# Side-chain choices in a nanobody against a DUF424 protein

The target was a DUF424 domain-containing protein from Candidatus Woesearchaeota: MIVKTHISNDNKLILAICDNGLIGNKYEEGEKQLDLASSFYNGKKMEEEAVIELIEKAHIINAVGKDSVDCCLKAGVVDKNNIGRIKGIPYAYMVGF

The starting design was a nanobody, numbered sequentially rather than by an antibody scheme: EVQLVESGGGLVQPGGSLRLSCAASGVPFSVLIMGWFRQAPGKGREFVATHDNIAGLERTNYADSVKGRFTISRDNAGNSVYLQMNSLRAEDTAVYYCLFLGPTGPSDDYLALYWGQGTQVTVSS

Folding the sequences together gives this model.
Amino acid sequence: MIVKTHISNDNKLILAICDNGLIGNKYEEGEKQLDLASSFYNGKKMEEEAVIELIEKAHIINAVGKDSVDCCLKAGVVDKNNIGRIKGIPYAYMVGF
Amino acid sequence: EVQLVESGGGLVQPGGSLRLSCAASGVPFSVLIMGWFRQAPGKGREFVATHDNIAGLERTNYADSVKGRFTISRDNAGNSVYLQMNSLRAEDTAVYYCLFLGPTGPSDDYLALYWGQGTQVTVSS
């Protein structure tokens, strides 16, 4: 998975998590748009175990792709009823303060 | 500097409705996330709802306790966020806080989180 960490002015951890094969692609479906060339997702490769450790510390998570969303589901931080899709690609996010 | 001002709180009977508004001023760059948290007396802050527009994709998220009853929306300019609260219950009584998350400069590497001062919602007979 590709993971970018963002730190807020009050030390809140915000994660962008994306599947390796999706990075740099753009998707459109009806009114939905998703630009994975965005700098928001332009992070570094991480293995699942390291990603889960970061997820446990994160206050906001934006995850795109099957592997990235499954990782969030395993960690118990996203609600499966709030998983959306664009072109069959799942996406989820969490806010916890 | 960014300032968030909530409005629309008040006293309402169970089953009633309220619409909260939050206006952001002094926004330096595009808003990534706006949303609502609440705090009941003697409890910590609880997530209610968020709206984000990251990478061109609009997303909403709701706490399980409010799904189907509350709807978050955002104006076209993204400087105001609203919370439509229907079928209100006594358990919804709290101070409701608006939040804003966005970049402090042209890069999104550094983000700032702002909270409003809060608006009281009281659900009582």

Its CDR2 loop lay against target F40, Y91, Y93 and the stretch from K32 to D35. CDR3 ran past target K4, H6 and N9, while framework F37 and W115 covered target F97. All structures and binding effects here were computed and would need experiments to confirm them. Each step mutated the working design, the best binder up to that point.

Step 1. D52F+D108S+L113Y altered an aspartate against target Y93, another bonded to target K4, H6, S39 and F40, and a leucine on target F97. The predicted verdict was destabilizing for binding. F52 reached target V95 and Y113 reached target S8, but S108 only grazed H6. Losing the aspartate's salt bridge and hydrogen bonds may have outweighed the added packing.

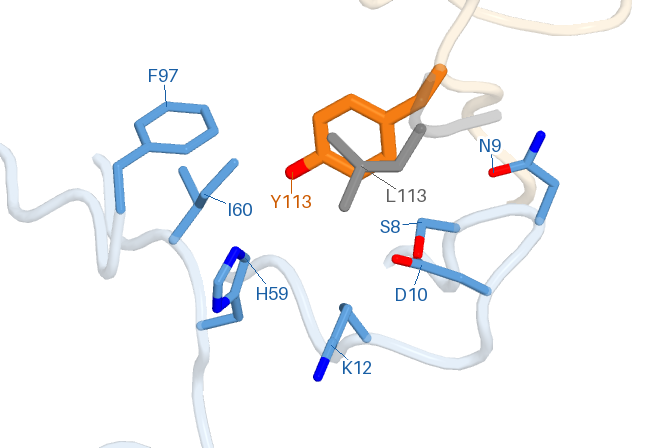
L113Y near target S8, N9 and F97, with the old side chain gray, the new one orange and target residues blue. Only one of the repeated predictions is pictured each time, with dashes for its possible hydrogen bonds; the discussion ignores those that don't recur across predictions.

Step 2. I33L+Y110E changed a CDR1 residue resting on target I60 and a tyrosine brushing target I7. Binding was predicted to go up, and this became the working design. L33 met target Y93, E110 had no lasting partner, and binder D108 lost its salt bridge. These contacts did not clearly explain the gain.

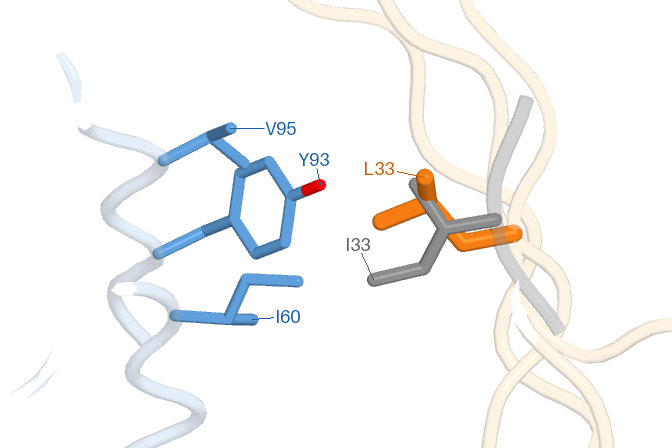
I33L with target I60, Y93 and V95.

Step 3. T50Q+D52P+G56N replaced a threonine hydrogen-bonded to target Y93 and residues grazing target Y93 and Q33. The mutations greatly weakened predicted binding. No reliable complex emerged. Proline restricts the backbone and glycine frees it, so either exchange could have distorted CDR2.

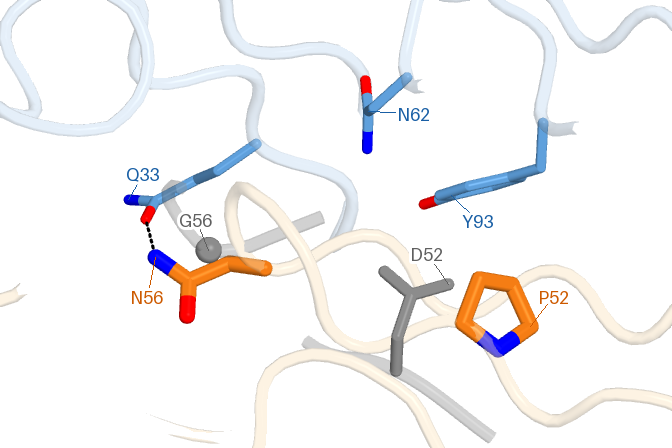
G56N and D52P with target Q33, N62 and Y93.

Step 4. L32P+A112G changed a leucine at the edge of target F40 and an alanine against target N9. With both introduced, binding was expected to weaken sharply. The binder could not be placed with confidence, leaving no contacts to interpret.

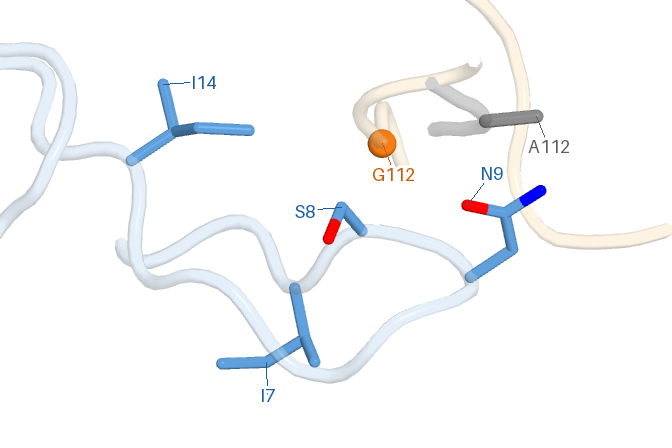
A112G with target I7, S8, N9 and I14.

Step 5. A112G alone removed the methyl group that touched target N9. The variant was predicted to outperform the working design and replaced it. G112 scarcely met N9, but binder D108 regained its salt bridge to target K4 and side-chain hydrogen bond to target S39. Glycine may have let CDR3 settle better, which also implicated L32P in the previous loss.

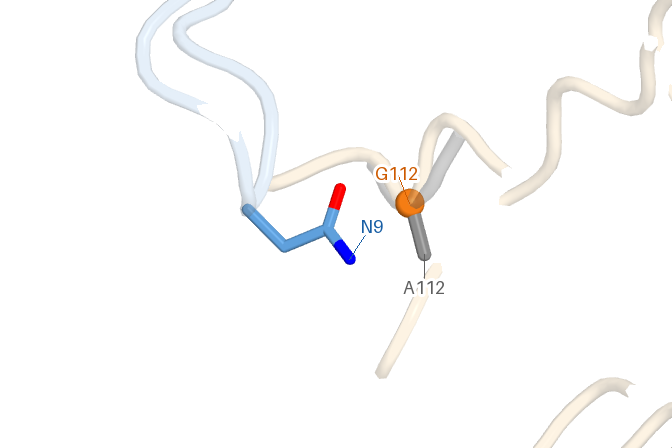
A112G beside target N9.

Step 6. D52F+D109S+L113F replaced an aspartate grazing target Y93, another paired with target K4, and a leucine contacting target N9, K12 and F97. The computed verdict was strongly destabilizing. F113 spread onto target S8, I14 and I60, but lost the backbone hydrogen bond to N9, and S109 lost the salt bridge. As in step 1, aromatic packing apparently failed to repay lost polar bonds.

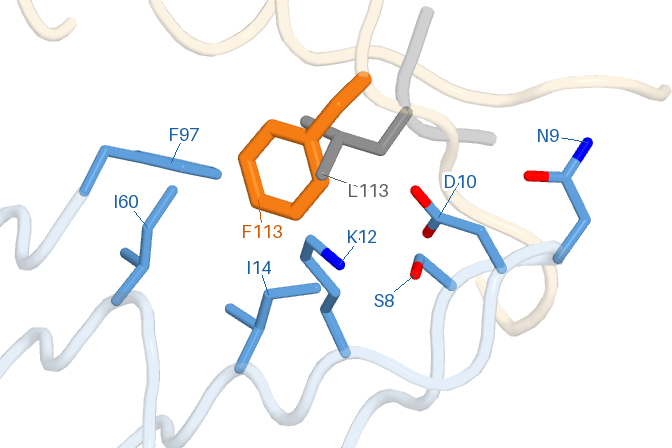
L113F with target S8, N9, K12, I14, I60 and F97.

Step 7. L32F+I54G+G56S altered the leucine and isoleucine on target F40 and the glycine near target Q33. Predicted binding went down steeply. No dependable binding arrangement was found. Stripping away I54's hydrophobic side chain was one plausible cause.

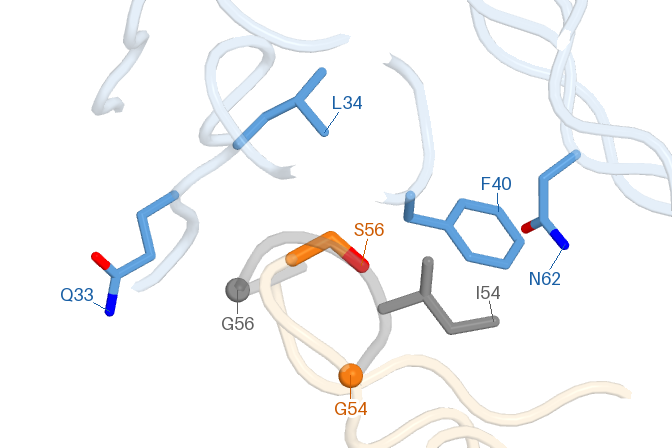
G56S and I54G, laid onto the earlier design's pose, with target Q33, L34, F40 and N62.

Step 8. L33G+D52M+S107D changed a leucine on target Y93, an aspartate just reaching that ring, and a serine with no stable partner. The combination greatly strengthened predicted binding and was carried forward. G33 left the interface, D107 brushed target S39, and M52 lay against Y93. Binder I54 gained packing and a backbone hydrogen bond there, while binder L57 lost its backbone pairing with target Q33. Room at 33 and a flexible hydrophobe at 52 may have let CDR2 close around the tyrosine, though no mutation was isolated.

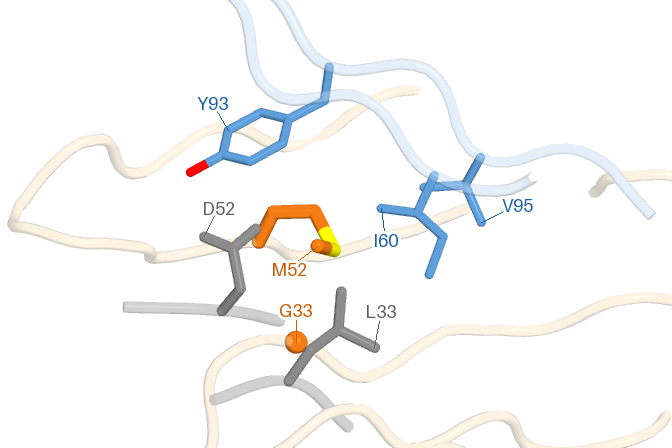
D52M and L33G with target I60, Y93 and V95.

Step 9. E58D+L113T+Y114F changed a residue whose backbone bonded to target Y91, the leucine on target K12 and F97, and a tyrosine on target N9. Binding was expected to weaken markedly. F114 still met N9 and T113 gained hydrogen bonds to target S8 and D10, but D58 disengaged and binder I54 left target Y93. CDR2 seemed to have slipped back toward its earlier position.

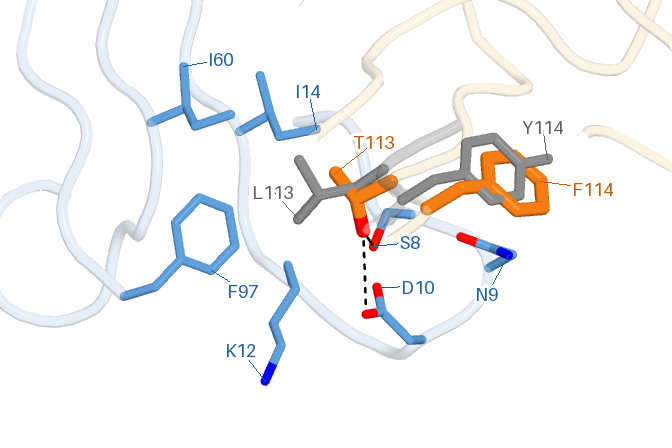
L113T and Y114F with target S8, N9, D10, K12 and F97.

Step 10. G56L+E58Y replaced the glycine near target Q33 and the glutamate bonded through its backbone to target Y91. The working design remained by far the better predicted binder. L56 reached target Q33 and D35, Y58 found no steady partner, and binder I54 and L57 lost their backbone bonds to target Y93. The added bulk probably displaced the loop.

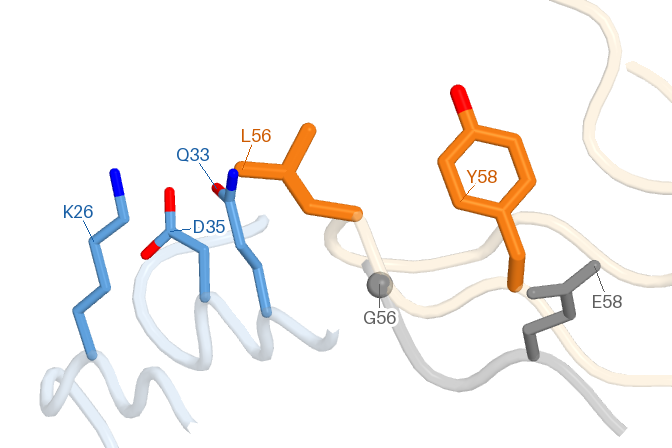
G56L and E58Y with target K26, Q33 and D35.

Step 11. L57M+R59S changed a leucine nestled among target L34, V64, Y91 and Y93, and an arginine that spanned both tyrosines and hydrogen-bonded to the target N81 backbone. The variant was computed to be heavily destabilizing for binding. M57 lost V64 and Y93, and S59 kept only Y93. Both the leucine's branched shape and the arginine's reach may have mattered.

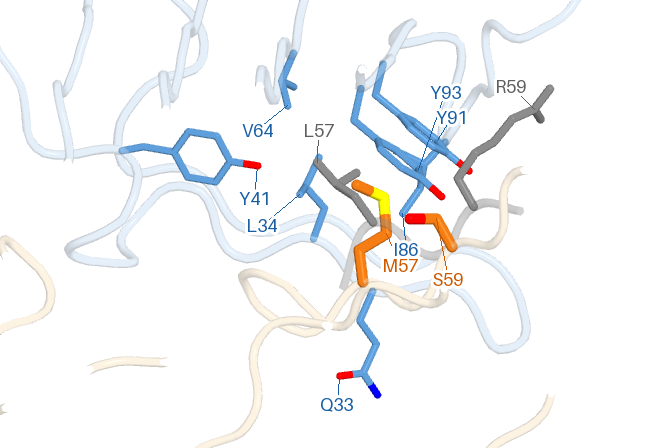
L57M and R59S with target L34, V64, Y91 and Y93.

Step 12. T50M+A55Y+R59M altered a threonine on target V95, an alanine touching target Y41 and backbone-paired with target D35, and the same arginine. Predicted binding went down. M50 kept V95, while Y55 shifted to target S38 and F40 and lost the D35 pairing. M59 retained the tyrosines but not the N81 bond, suggesting that length alone could not replace arginine's polar tip.

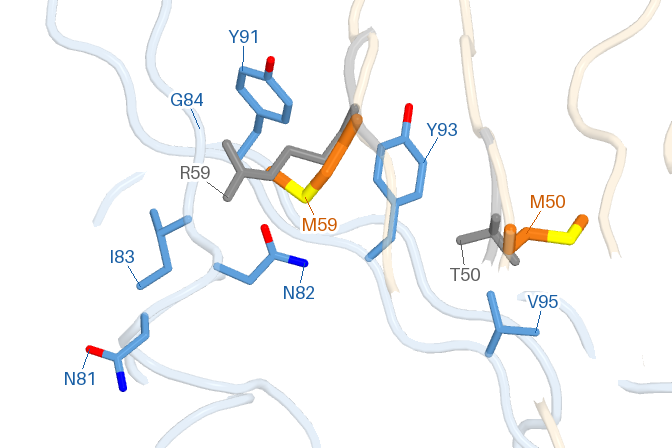
R59M and T50M with target N81, N82, Y91, Y93 and V95.

Step 13. I54P+L57I+L113P replaced residues whose backbones bonded to target Y93 (54 and 57) and N9 (113). The mutations severely weakened predicted binding. No trustworthy complex was obtained. Proline lacks an amide hydrogen and constrains loops, so it may have disrupted these backbone contacts.

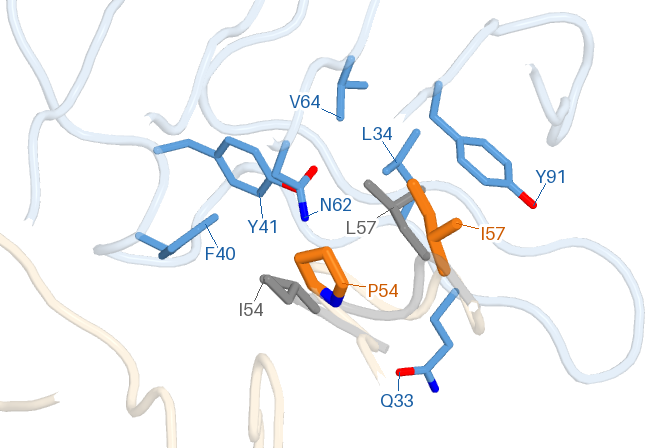
L57I and I54P with target L34, F40, V64 and Y91.

Step 14. G112E added a side chain where glycine had skimmed target N9. With it introduced, binding was expected to weaken. E112 leaned on N9, but binder I54 and L57 lost their bonds to target Y93. Since alanine had also trailed glycine, a side chain here probably disturbed how the binder sat.

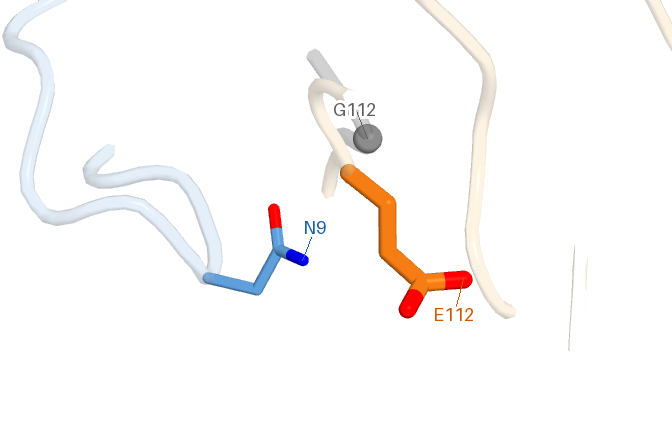
G112E beside target N9.

Step 15. I54F enlarged the residue touching target F40 and Y93. The working design stayed far ahead in predicted binding. F54 kept F40 and reached target N62 but left Y93, and binder L57 and E58 lost their backbone bonds to the target tyrosines. The ring was apparently too bulky for the space isoleucine filled.

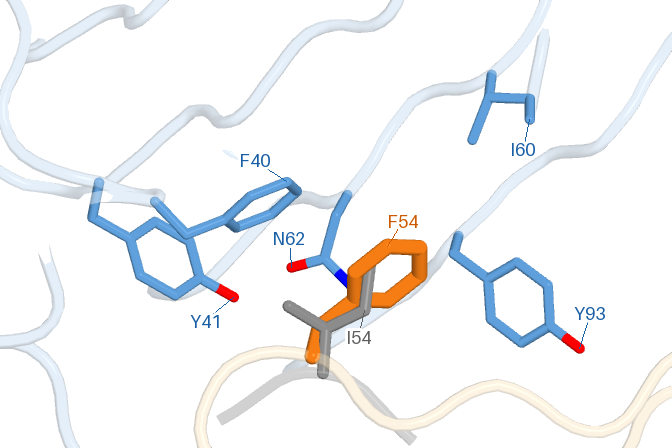
I54F with target F40, Y41, N62 and Y93.

Step 16. G56R+L57R+L113F changed the glycine near target Q33, the leucine among target L34, V64, Y91 and Y93, and the leucine on target F97. The predicted effect was strongly destabilizing. The binder's placement was too uncertain to read. Burying a charge in L57's hydrophobic pocket was a likely cost.

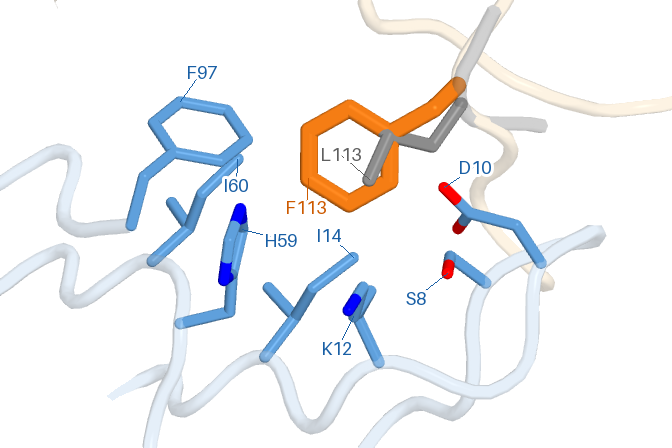
L113F with target S8, K12, I14, I60 and F97.

Step 17. A55M lengthened the alanine that touched target Y41 and paired with the target D35 backbone. Binding was predicted to stay about flat, and the working design was kept. M55 preserved both contacts and added target S38 and F40, so the extra packing seemed tolerated but of little value.

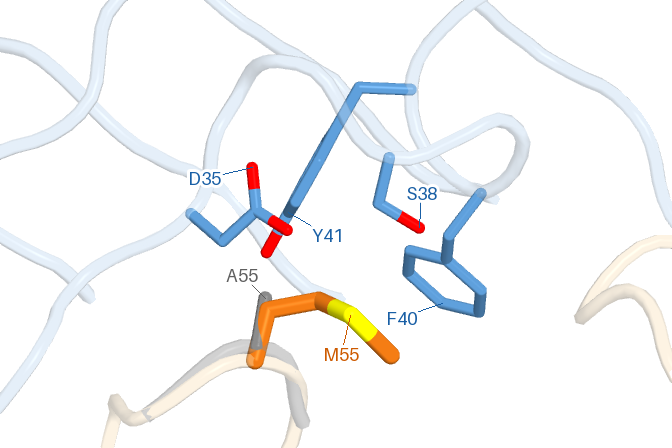
A55M with target D35, S38, F40 and Y41.

The best design was the one from step 8. It carried I33G+D52M+S107D+Y110E+A112G, had a confidently modelled interface, and was predicted to bind far better than the start.

Final sequence: EVQLVESGGGLVQPGGSLRLSCAASGVPFSVLGMGWFRQAPGKGREFVATHMNIAGLERTNYADSVKGRFTISRDNAGNSVYLQMNSLRAEDTAVYYCLFLGPTGPDDDELGLYWGQGTQVTVSS

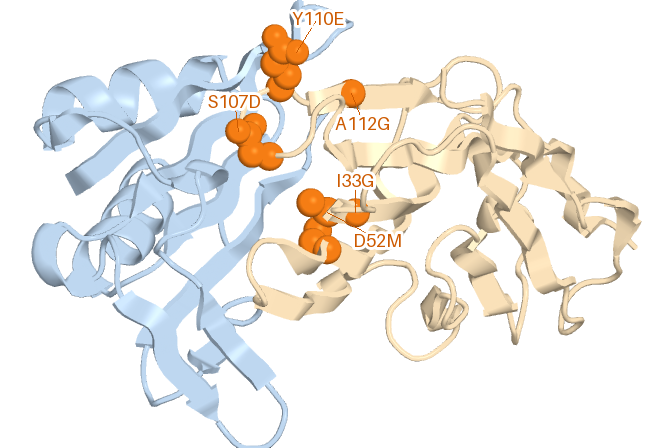
The final complex, with the target pale blue, the binder pale orange and side chains that differ from the start as orange spheres.

The predictions favored a CDR2 fitted closely around target Y91 and Y93, with backbone hydrogen bonds from binder 54, 57 and 58. That fit used methionine at 52 alongside glycine at 33, isoleucine rather than phenylalanine at 54, leucine in the pocket at 57, and a long, hydrogen-bonding arginine at 59. Binder 55 accepted alanine or methionine.

In CDR3, they favored glycine at 112 and retained D108 near target H6 and S39, D109 against target K4, and L111 and L113 bonded through their backbones to target N9. Binder F37, L113 and W115 gave target F97 hydrophobic cover. Loop prolines, serines in place of the CDR3 aspartates, and replacements at 56 or 113 all accompanied weaker predicted binding, though only in combinations. Above all, the predictions favored avoiding new contacts that came at the expense of CDR2's hold on target Y93.